Scientist: A glutamate on one of the target's strands, paired with a binder arginine, marks this site on a DUF4878 domain-containing protein from Poribacteria bacterium.

The target sequence is MNMKSRYLLLLTLLVFACSNRNSPRAVSEDFIYNYYQRADQAAALLLSHGLAAQKLEDEIVRVSEVREPGQQFDEVPNMTYQPLGTEEDEAHVLFNYQLTIKISDTTTHTRKVVIQTEQINGRWKVVNFDEY

The starting minibinder, 93 residues long, is MNEKDKEEFEGIVKIYQANPRLGLLAFQGVAEELPPEDRPLYHQAFLEALKKTGNLIPEVREKILDFFKKHGVSEEDEELIKKAREYFFPDEQ

Colleague: Binder R21 forms that salt bridge with target E131, and the binder's first two helices supply most other contacts. All structures and binding effects here are computed predictions, untested by experiment.

Scientist: What happens with R21→L, E33→D and E59→D in the binder?

Colleague: The candidate is far less likely to bind than the start, by the model. Leucine cannot replace R21's salt bridge, and aspartate may fall short of E33's partner, target H109. No reliable pose emerges, so both explanations are inferences.

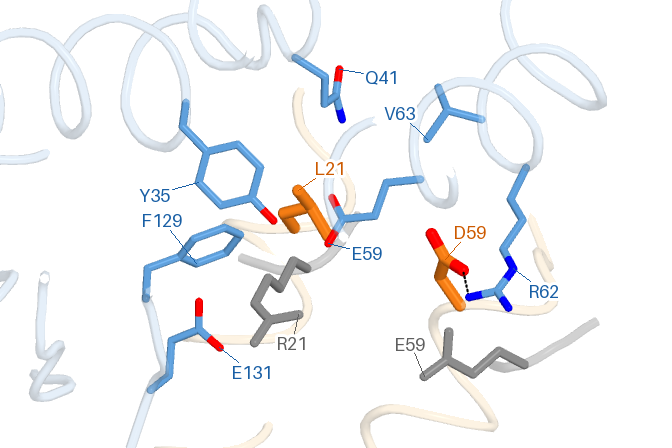
Binder R21→L and E59→D, old side chains gray and new ones orange, with target Y35, R62 and E131 in blue. Throughout, dashed lines are the polar contacts of just the one model drawn; the discussion ignores those that don't recur across predictions.

Scientist: And K4→E, R21→D and L22→A?

Colleague: Binding is again predicted to be far weaker. The pose is uncertain, but aspartate could repel target E131, and alanine lacks the bulk that L22 rests against target M79 and I101.

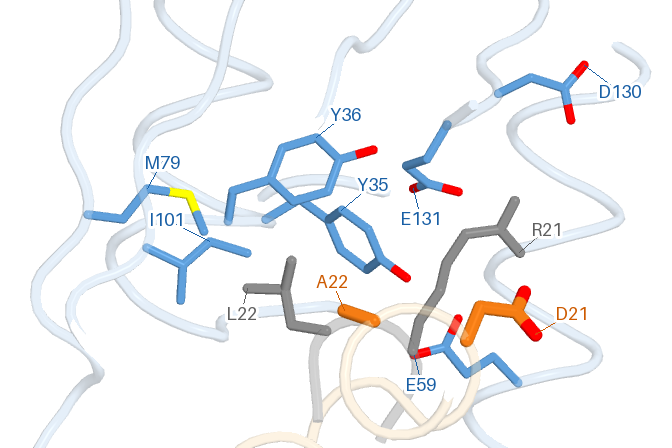
R21→D and L22→A overlaid on the earlier pose, with target M79, I101 and E131.

Scientist: What about D5→E, Q17→K and A18→L?

Colleague: This candidate is predicted to bind more tightly and becomes the incumbent, the base for further mutations. Where A18 meets only target P77, L18 also covers E75 and V76, with backbone hydrogen bonds to Q41 and R67. K17 keeps its backbone bond to target R67, and position 5 has no stable partner. Leucine's larger surface plausibly helps, though it is not tested alone.

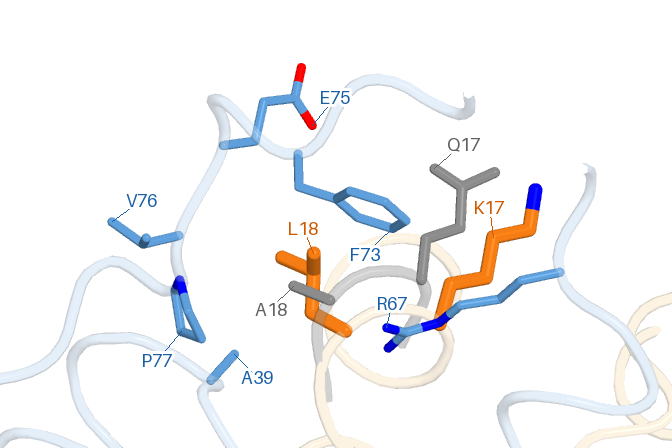
A18→L and Q17→K with target R67, E75, V76 and P77.

Scientist: How do N2→D and L56→P fare?

Colleague: Predicted binding tightens, and both carry forward. Their own contacts don't explain why: position 2 stays unengaged and 56 still grazes target R62. Elsewhere, binder R21 trades a salt bridge with target E59 for one with D130.

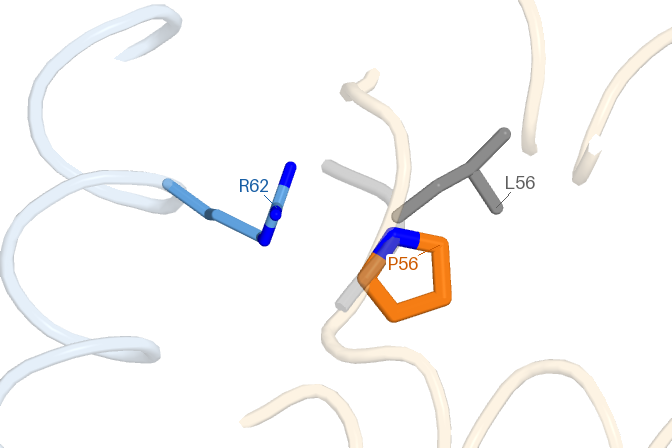
L56→P with target R62.

Scientist: What do E8→K, R21→Q and R61→E do?

Colleague: They make binding much less likely, by the model. Q21 still touches target Y35 but loses F129 and the salt bridges to D130 and E131. K8 loses a hydrogen bond to target T107. Those losses seemingly outweigh removing R61's positive charge from beside target R62.

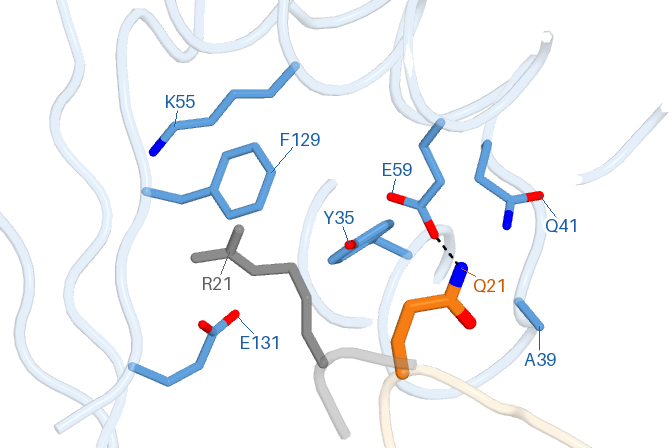
R21→Q with target Y35, F129 and E131.

Scientist: And binder Q28→N with E59→Y?

Colleague: Predicted binding is about unchanged, so the incumbent stays. Position 28 skims target R111 either way. Tyrosine gives up a salt bridge to target K55 but also removes a negative charge near target D130, and these effects may cancel.

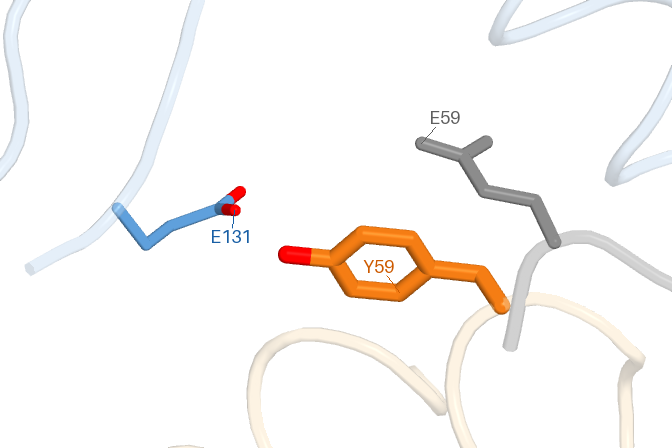
Binder E59→Y with target E131, the old binder overlaid on the new pose.

Scientist: What about E8→D and T53→F?

Colleague: The model makes this candidate more likely to bind, and it becomes the incumbent. The shorter D8 keeps the hydrogen bond to target T107 and adds one to S104, while binder K4 also bonds to T107. Position 53 only brushes target V66 before and after. The polar network is the likelier cause, though neither mutation is isolated.

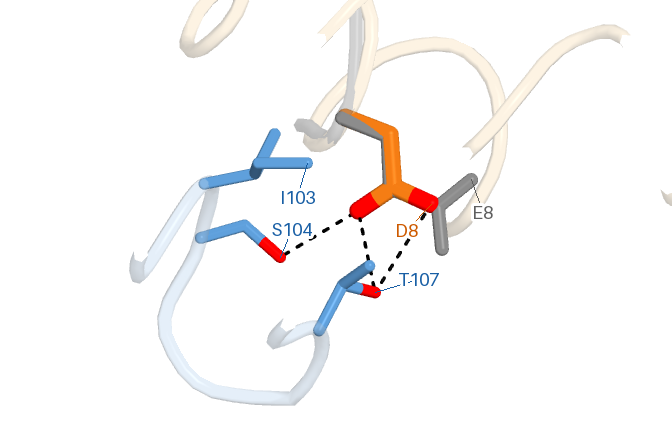
E8→D with target I103, S104 and T107.

Scientist: How about L18→S and P56→S?

Colleague: That candidate is predicted to bind far more weakly. S18 hydrogen bonds to target R67 and the E75 backbone, but gives up leucine's packing across F73, E75, V76 and P77. S56 gains contact with target V66. The new contacts apparently cannot repay the lost coverage.

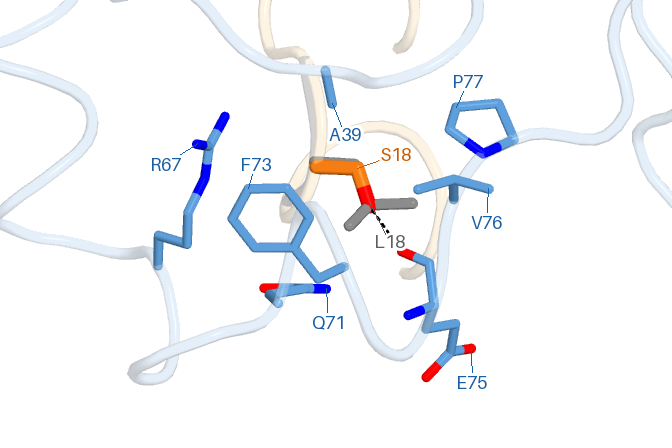
L18→S with target R67, F73, E75, V76 and P77.

Scientist: And D8→Q with L25→K?

Colleague: Binding becomes far less likely, by the model. Q8 holds target T107 but loses S104. K25 gains hydrogen bonds to target R111 and E131 but leaves I101, a nonpolar neighbor that probably suits leucine better than a charged side chain.

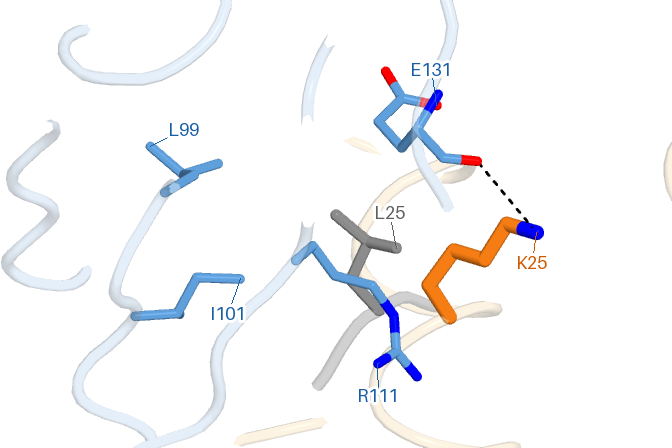
L25→K with target I101, R111 and E131.

Scientist: What comes of D8→Y, E33→S and P56→F?

Colleague: Much weaker binding is predicted. Y8 leans on target I103 instead of bonding to S104 and T107, and S33 no longer reaches target H109. F56 adds a backbone bond to target R62, which seems too little compensation.

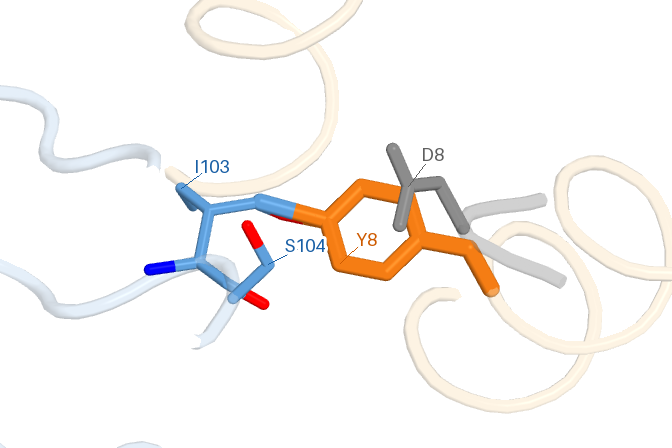
D8→Y with target I103 and S104, the old binder overlaid on the new pose.

Scientist: What about E7→V and G29→D?

Colleague: By the model, this candidate is much less likely to bind. Position 7 stays marginal at target S104. G29 bonds through its backbone to target H109, while D29 bonds to H109 and adds a salt bridge to R111. However, binder L22, L25 and A26 lose target P77, I101 and I103, respectively. Adding a side chain here may shift the helix off its nonpolar support.

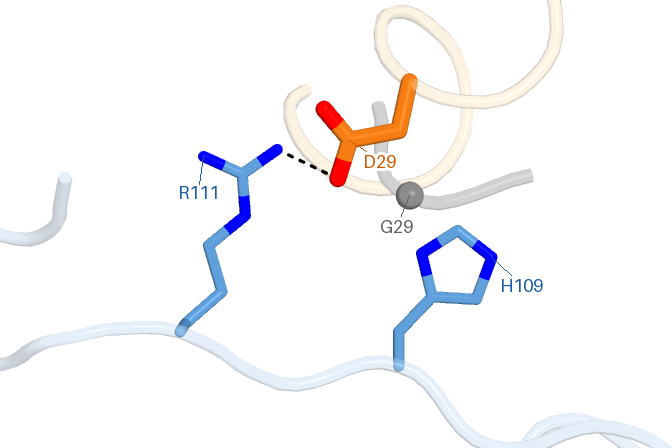
G29→D with target H109 and R111.

Scientist: And D8→K, L18→I and A26→L?

Colleague: Together they are predicted to weaken binding greatly. K8 swaps its hydrogen bonds for contact with target I103. I18 lies against target R67 instead of the F73 to P77 loop, suggesting that shape matters even between isomers. L26 extends from target I103 to I101 and P77 without rescuing the combination.

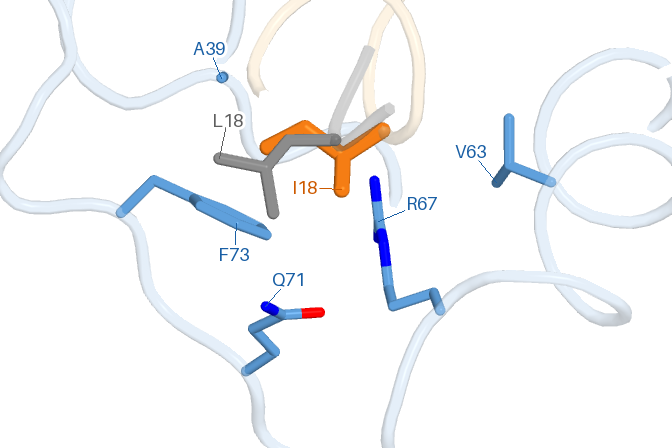
L18→I with target R67 and F73, the old binder overlaid on the new pose.

Scientist: How do I15→Y, V30→I and F53→Y fare?

Colleague: The candidate is predicted to bind more weakly. Y15 leaves target I103 for P77, M79, I101 and K102, and bonds to the N78 and K102 backbone. I30 keeps target I103 and adds T107, while position 53 remains peripheral. These gains don't explain the decline, though binder L22 losing target P77 hints at crowding.

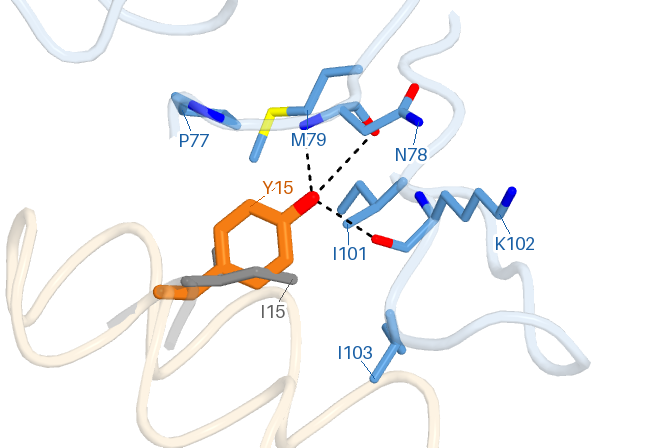
I15→Y with target P77, N78, M79, I101, K102 and I103.

Scientist: What do K14→N, L25→V and N55→W do?

Colleague: Modeled binding is far weaker. N14 loses the salt bridge to target E75, and the shorter V25 keeps target R111 and E131 but misses I101. Position 55 hardly meets target R62 either way. Both replacements of L25 lose I101, suggesting that this contact matters.

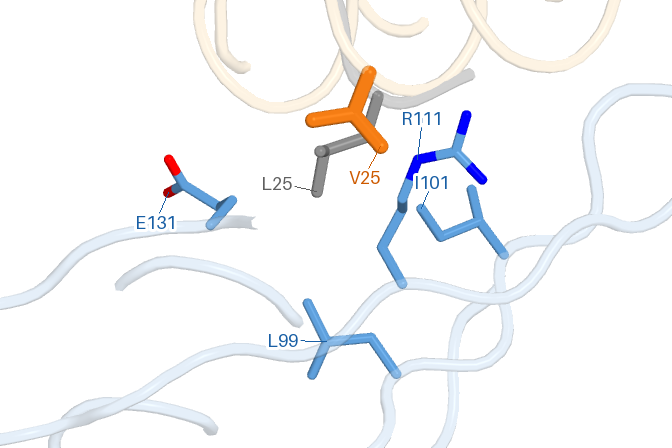
L25→V with target I101, R111 and E131.

Scientist: And D8→Y, K17→V and L18→Y?

Colleague: The model rates this candidate far less likely to bind. V17 retains target R67 and F73, and Y18 keeps leucine's partners while adding target A39. Y8 bonds to target H109 instead of S104 and T107, and binder L25 loses target I101. Those losses may be the cost, though tyrosine's bulk at 18 could contribute.

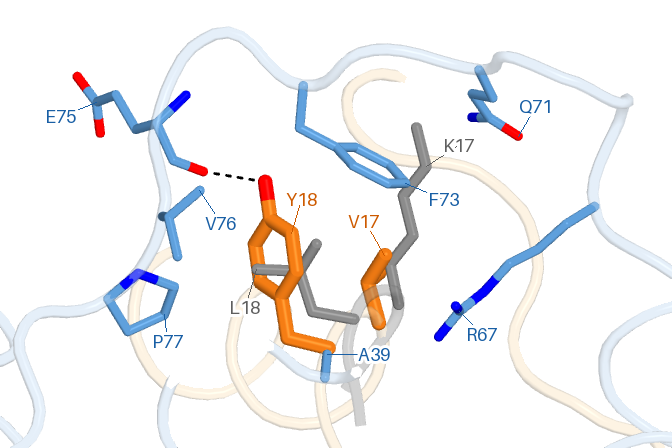
L18→Y and K17→V with target A39, R67, F73, E75 and P77.

Scientist: What about K4→H, D8→F and G11→M?

Colleague: Predicted binding weakens sharply. H4 loses target T107, and F8 touches target S104 but cannot make aspartate's hydrogen bonds. M11 settles against target I103, which glycine scarcely reaches, but that apparently cannot replace the polar network.

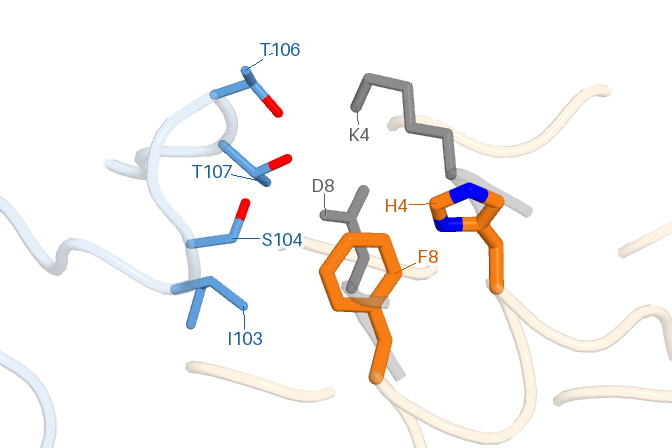
D8→F and K4→H with target S104, T106 and T107.

Scientist: Which design is best overall?

Colleague: The incumbent carrying N2→D, D5→E, E8→D, Q17→K, A18→L, T53→F and L56→P. It is predicted to bind far more tightly than the start, with a confidently modeled interface.

Its sequence is MDEKEKEDFEGIVKIYKLNPRLGLLAFQGVAEELPPEDRPLYHQAFLEALKKFGNPIPEVREKILDFFKKHGVSEEDEELIKKAREYFFPDEQ

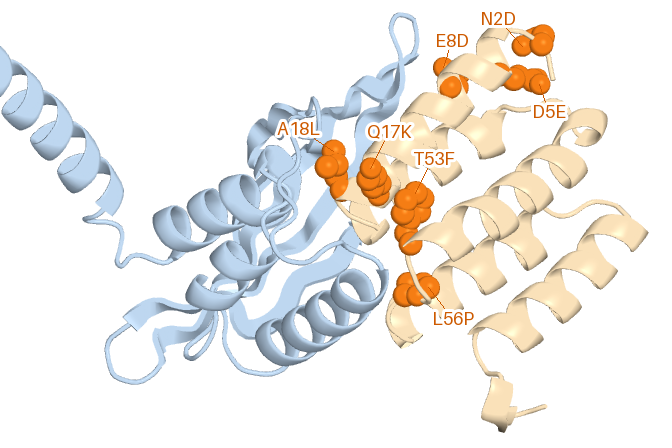
The final complex, target pale blue and binder pale orange, with side chains that differ from the start as orange spheres.

Scientist: What does this target want from a binder?

Colleague: The predictions favor a nonpolar center with matched polar groups around it, though the mutations come in groups, so each preference is an inference. On the binder's first helix, they favor aspartate at 8 and lysine at 4 for the target's S104 and T107 patch, a positive charge at 14 for target E75, and leucine at 18 for the target's F73 to P77 loop.

On the second helix, they favor arginine at 21 for target D130 and E131, leucines at 22 and 25 over target I101, and small residues at 26 and 29 beside target I103 and H109.

They disfavor candidates that remove R21, replace the acid at 8, or put serine at 18 or lysine at 25. Be wary of extra bulk or a new salt bridge when it comes at the expense of existing packing.